# Changing a minibinder against an RNA polymerase sigma factor

An arginine stood out at this site on the RNA polymerase sigma factor from Acidobacteriota, offering both a charged tip for polar partners and a long aliphatic stem for packing. The starting binder, a helical protein of 64 residues, lay across it and the neighbouring hydrophobic surface. All structures and binding effects described here were computed, not measured.

Target sequence: MAGGLIDDRSLLERIRRGDAGGAEELFERYAPALLRFASRMLSDRETAEEVTQEVFVKVISRAHQYDGRAAVSSWLFAIAANACRDRKRHDRRATIVPLEAVGDLSASGEGADARLESRQRRAAVRQALASLSDEQREALVLARYHGLPYAEISKVLGISVGAVKTRIFRAVETLKARFSEGERSWNAAN

Starting binder: MSFIEEFASDMLDQAKRFGEDEEAEIYSEVLEIAETTDLSDGEVFSILAKKLGEYMAKEAAEEQ

Predicted structure:
Amino acid sequence: MAGGLIDDRSLLERIRRGDAGGAEELFERYAPALLRFASRMLSDRETAEEVTQEVFVKVISRAHQYDGRAAVSSWLFAIAANACRDRKRHDRRATIVPLEAVGDLSASGEGADARLESRQRRAAVRQALASLSDEQREALVLARYHGLPYAEISKVLGISVGAVKTRIFRAVETLKARFSEGERSWNAAN
Amino acid sequence: MSFIEEFASDMLDQAKRFGEDEEAEIYSEVLEIAETTDLSDGEVFSILAKKLGEYMAKEAAEEQ
Repeated sequence: MAGGLIDDRSLLERIRRGDAGGAEELFERYAPALLRFASRMLSDRETAEEVTQEVFVKVISRAHQYDGRAAVSSWLFAIAANACRDRKRHDRRATIVPLEAVGDLSASGEGADARLESRQRRAAVRQALASLSDEQREALVLARYHGLPYAEISKVLGISVGAVKTRIFRAVETLKARFSEGERSWNAAN
Repeated sequence: MSFIEEFASDMLDQAKRFGEDEEAEIYSEVLEIAETTDLSDGEVFSILAKKLGEYMAKEAAEEQ
């Protein structure tokens, strides 16, 4: 039990009773992590912010549906994952040019070589994540960047632990293929 | 550092935190290969995929 903090389940019970303070505390606790998740799943910060707010609207309306099988945090990520999938279907129907595709790489606020290298690293991460299927990306992002154990990811995604591991393995296969293009393949040339 | 080095390091930390000892061993070995050899990111990812595939096959057999 987390010492000194009202546990998440108690906050949900307050929400069930119409106590707005429960929702406010859950928002303060989880909104930064949910925003980071949505930002990694979506191409657009503004859409990621909308998903984060949508999660809390849904928490209020669906508090009675939480059945206690998963951690509350996992339930929040499940709502976020579904919302991200819905938004990606809408984004594919709208042709959207990424802002950085038309931007100046020498742009403001970033200075020396260290900042250029950091930007190149973030772009490489973004491109690698973009090469994954939505299912692969969800599993990898939850494990690598949000630190969820496979048992909780299983609950977030509604699949077995074995299936979680398989998605991560398939993500690694996709990354293998991505980094082999434009480079010489590992062959048994020896 | 290279993309594979950061990837393996992050996944190693994850595996250690949650007591996934066999996965931690795999990522530790892959990270060392990436740090000590001239292999490309693609070549190191291929080694990782092979080690993870063998691990997953072993786990599937043990569930029988």

Each trial changed one binder residue in the parent, the best design up to that point.

## Trial 1: F45L

In the F45L variant, predicted recognition of the target was far poorer. In the parent, F45 on helix 3 rested against the target's L175, K176 and F179; with leucine, no reliable binding mode emerged. Leucine kept the hydrophobicity but probably could not replace the ring's broad face.

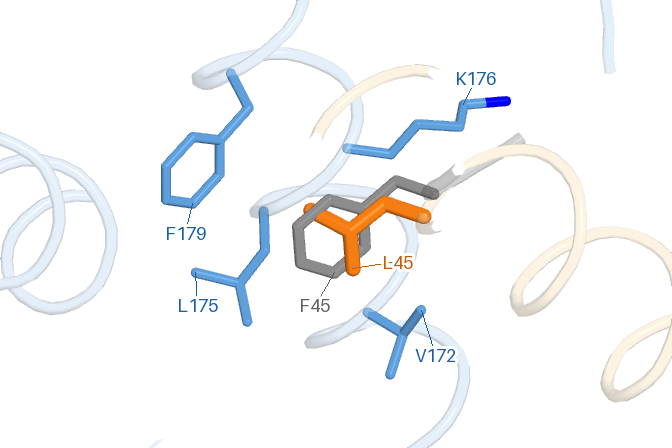
F45L, with the old side chain in gray, the new one in orange, and target residues V172, L175, K176 and F179 in blue. These views use one predicted model apiece and draw its polar contacts as dashes; the text follows the consensus of the predictions, so the two can differ.

## Trial 2: F7L

The way I saw it, F7L was a large loss for predicted binding. From helix 1, F7 had nestled among the target's L140, R144, V172 and L175, and the variant could not be placed with confidence. I suspected that leucine underfilled this pocket.

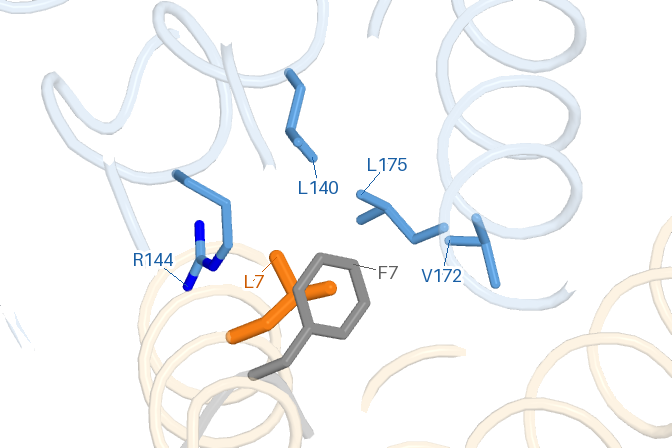
F7L among target residues L140, R144, V172 and L175.

## Trial 3: F3Y

For the F3Y variant, the computed affinity improved. On helix 1, tyrosine kept phenylalanine's packing against the target's V125, A128 and F179, reached A124 as well, and formed a hydrogen bond to R144. Adding a polar bond while keeping the ring apparently outweighed a lost contact between binder Q14 and target G147. This design became the parent.

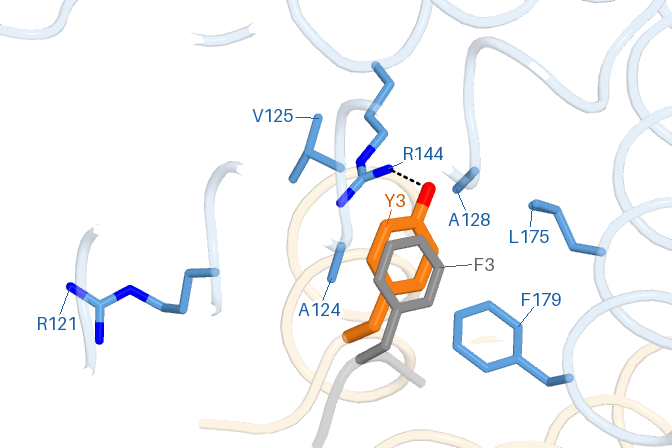
F3Y with target residues A124, V125, A128, R144 and F179.

## Trial 4: Y3L

With Y3L, modelled recognition was much weaker. The change removed both the ring that met the target's A124, V125, A128 and F179 and the hydroxyl that reached R144, leaving the complex uncertain. Since phenylalanine had also held a pose here, the ring seemed the likelier cause. Y3 stayed.

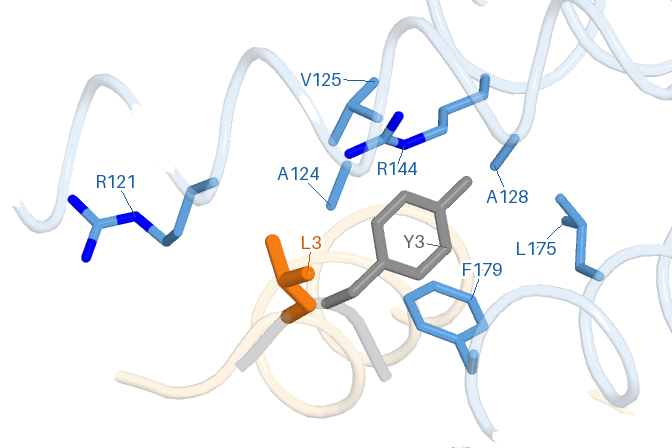
Y3L with target residues A124, V125, A128, R144 and F179.

## Trial 5: F18M

I read F18M as a major loss for predicted binding. F18, on helix 1, had covered the target loop at G147, L148 and P149. Methionine met P149 and Y150 instead, and binder Y3 lost touch with target A124. A flat ring probably covered the backbone around the glycine better than a flexible chain could.

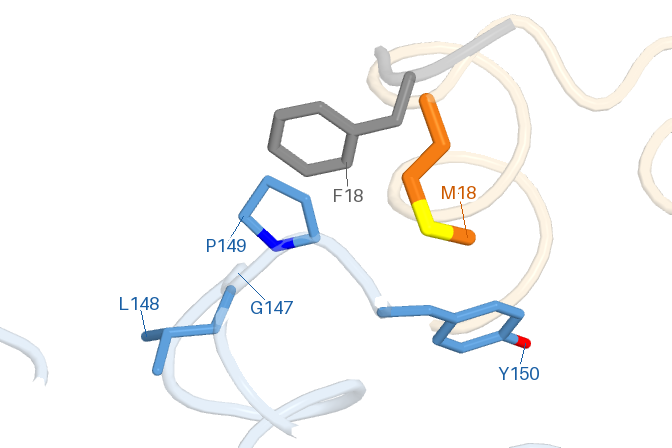
F18M beside target residues G147, L148, P149 and Y150.

## Trial 6: D10N

For the D10N variant, expected affinity declined steeply. D10, on helix 1, had lain against the target's R144 and formed a salt bridge with it, whereas asparagine gave no dependable pose. The two side chains are nearly the same size, which pointed to the missing charge.

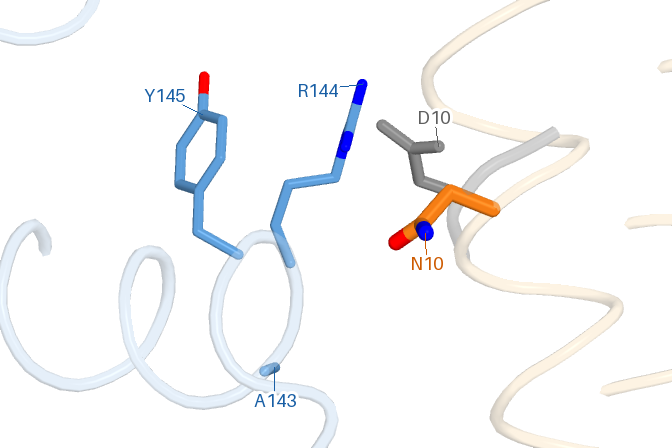
D10N near target residues A143, R144 and Y145.

## Trial 7: F18I

The F18I variant was predicted to recognize the target far less well. Where the ring had spanned target residues G147 to P149, isoleucine yielded no trustworthy arrangement. Its short, branched shape was presumably a poor match for that loop.

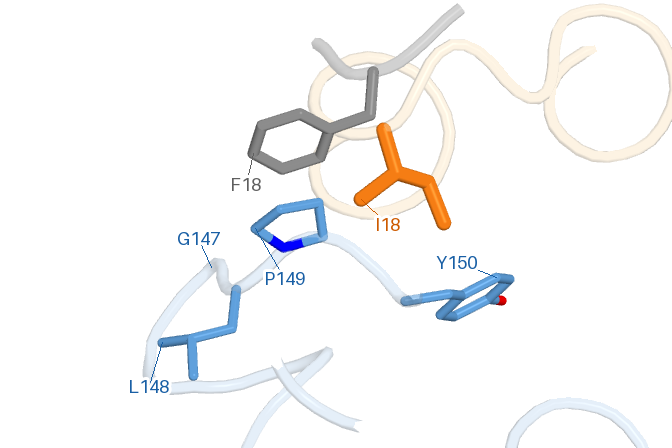
F18I laid onto the earlier design's pose, with target residues G147, L148, P149 and Y150.

## Trial 8: F45Y

To my eye, F45Y was a large loss for modelled binding. Only a hydroxyl was added to the ring facing the target's L175, K176 and F179, yet the binder's placement became uncertain. Unlike the hydroxyl at binder position 3, this one may have found no partner to repay the cost of shedding water.

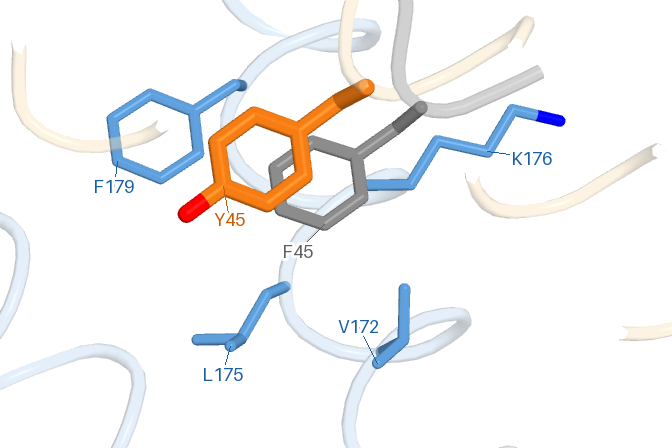
F45Y against target residues V172, L175, K176 and F179.

## Trial 9: M56V

For the M56V variant, predicted affinity rose. In the parent, M56 on helix 3 leaned on the target's K165, while valine only grazed K165, T166 and F169. Binder Y55 gained a hydrogen bond to K165, although Y3 lost its contact with target A124. The shorter side chain may have let the lysine settle against Y55. M56V was carried forward with F3Y.

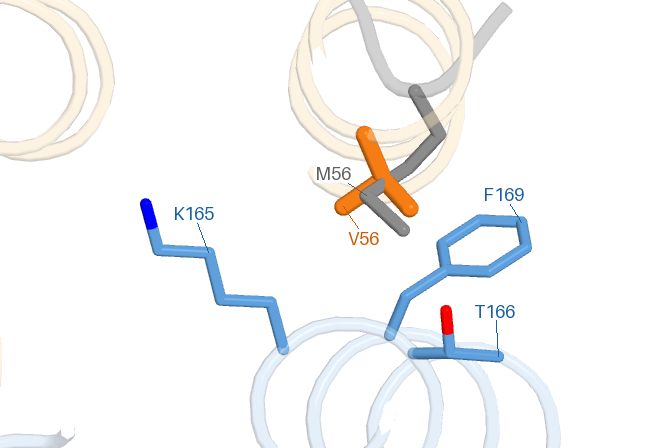
M56V near target residues K165, T166 and F169.

## Trial 10: F18L

In the F18L variant, computed recognition was far poorer. The ring's contacts with the target's G147, L148 and P149 gave way to an ill-defined complex. After methionine and isoleucine, leucine strengthened my impression that hydrophobicity alone was insufficient here.

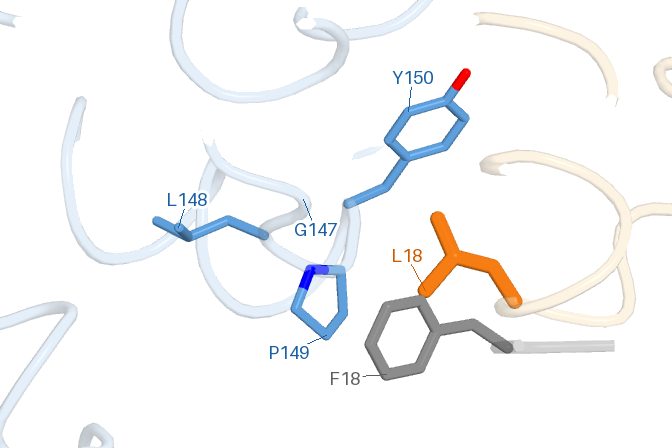
F18L beside target residues G147, L148, P149 and Y150.

## Trial 11: D10N on the F3Y/M56V parent

As I saw it, D10N was again a heavy loss for predicted binding. Without the carboxylate that paired with target R144, no convincing pose emerged. The change at binder position 56 had apparently done nothing to ease the need for that salt bridge.

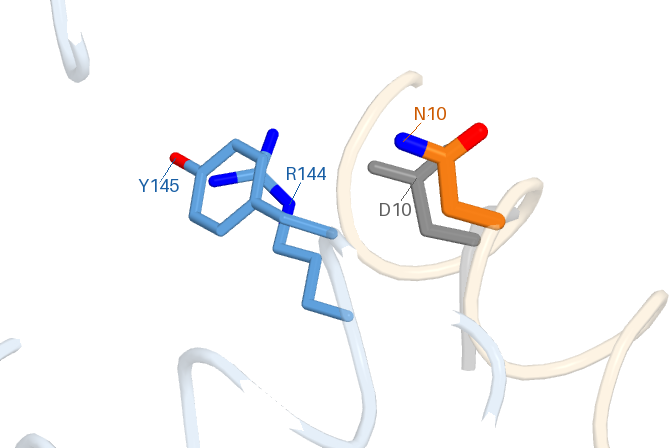
D10N near target residues R144 and Y145.

## Trial 12: F45Q

For the F45Q variant, modelled affinity fell sharply. A flexible amide replaced the ring that had met the target's L175, K176 and F179, and the binding mode was left unresolved. Glutamine was probably too polar and too slender for a surface made of leucine, phenylalanine and a lysine stem.

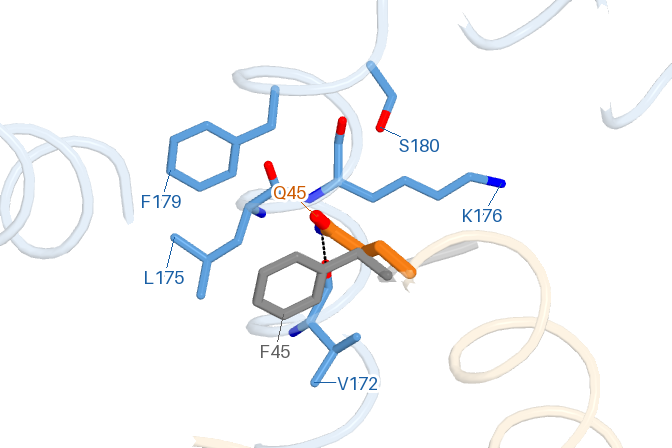
F45Q with target residues V172, L175, K176, F179 and S180.

## Trial 13: E20I

With E20I, predicted recognition was much worse. From a binder loop, E20 had rested on the target's Y150 and formed a salt bridge with K165; the variant had no well-defined position. Isoleucine could not pair with the lysine, which seemed the simplest explanation, though its branching may also have strained the loop.

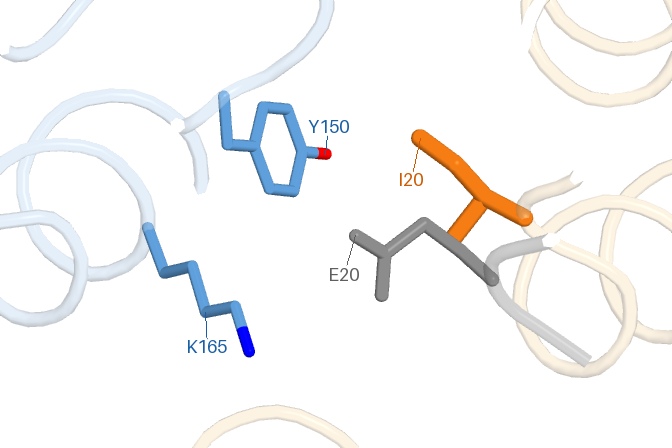
E20I with target residues Y150 and K165.

## Trial 14: E23L

I counted E23L as a gain for predicted binding. E23, on helix 2, had both touched the target's Y150 and hydrogen-bonded to it. Leucine kept only the packing, while binder Y55 gained packing against target K165. A nonpolar neighbour may have suited the Y150 ring better than a partly buried charge. E23L joined the parent.

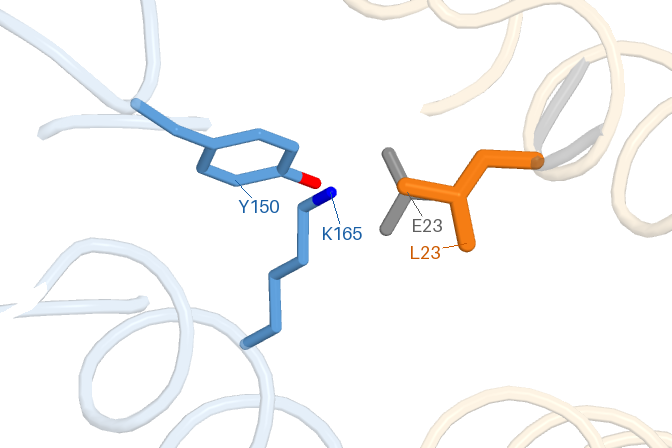
E23L with target residues Y150 and K165.

## Trial 15: F45Y on the F3Y/E23L/M56V parent

For this F45Y variant, computed affinity declined, though less severely than on the earlier parent. Tyrosine met the same target residues as phenylalanine, L175, K176 and F179, so the contacts did not explain the drop. An unpaired hydroxyl remained my guess, and F45 was kept.

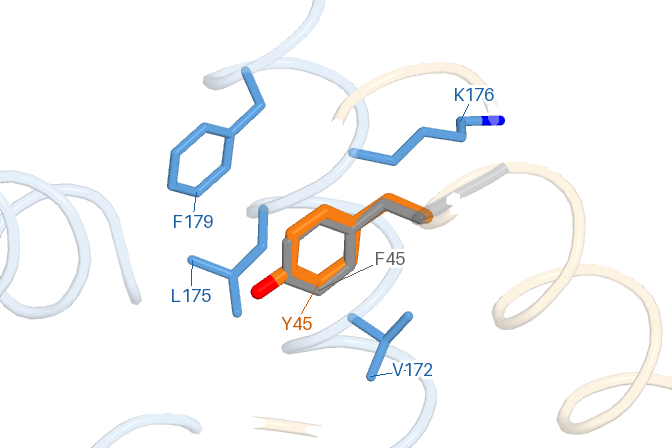
F45Y against target residues V172, L175, K176 and F179.

## Trial 16: Q14M

In the Q14M variant, expected recognition was far poorer. Q14, on helix 1, had touched the target's A143 and hydrogen-bonded to the backbone of L148, whereas methionine lay against P149 and Y150. Binder M11 traded target I168 for A143, and binder F18 and E20 lost their contacts with target G147 and Y150, respectively. The amide's hydrogen bond had probably held this whole region in register.

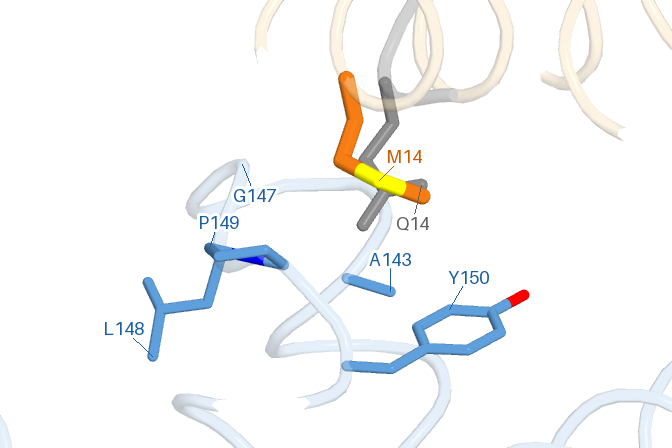
Q14M with target residues A143, G147, L148, P149 and Y150.

## Trial 17: F7W

In my reading, F7W was a large loss for modelled binding. Phenylalanine had fitted among the target's L140, R144, V172 and L175, but tryptophan produced no reliable complex. Together with F7L, this suggested a pocket selective for size and shape, with the indole too bulky for it.

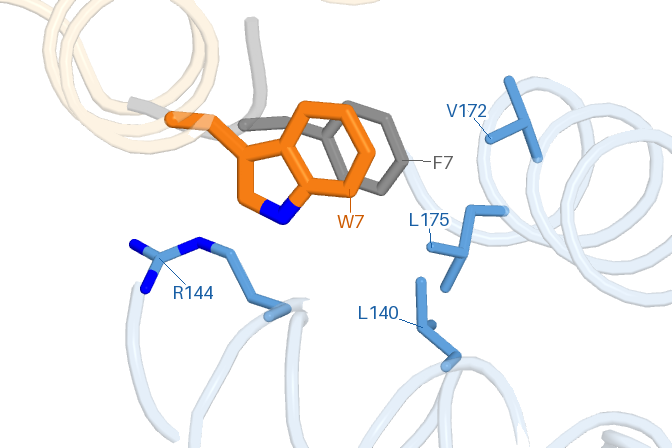
F7W among target residues L140, R144, V172 and L175.

## The resulting design: F3Y/E23L/M56V

The best design overall carried F3Y/E23L/M56V. It was predicted to bind far better than the starting binder, and its interface was modelled with confidence.

Final binder: MSYIEEFASDMLDQAKRFGEDELAEIYSEVLEIAETTDLSDGEVFSILAKKLGEYVAKEAAEEQ

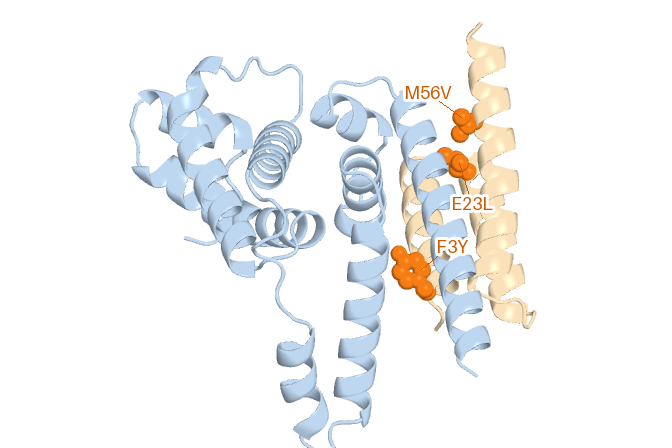
The whole final complex, with the target in pale blue, the binder in pale orange, and the F3Y/E23L/M56V side chains as orange spheres.

## What this target wanted from a binder

The predictions favored four aromatic anchors on the binder. Phenylalanine did best at position 7 in the pocket beside target R144, at 18 over the target's G147 to P149 loop, and at 45 against its L175, K176 and F179. Tyrosine did best at position 3, where its hydroxyl could reach R144.

Around these rings, they favored specific polar partners: aspartate at 10 for target R144, glutamine at 14 for the backbone of target L148, and glutamate at 20 for target K165. Leucine was preferred to glutamate at 23, beside target Y150, and the smaller valine to methionine at 56, near K165.

The changes to avoid, by these predictions, were replacing an anchor ring with a non-aromatic chain, enlarging position 7 to tryptophan, adding polarity at 45, and removing the charge or hydrogen bond at 10, 14 or 20.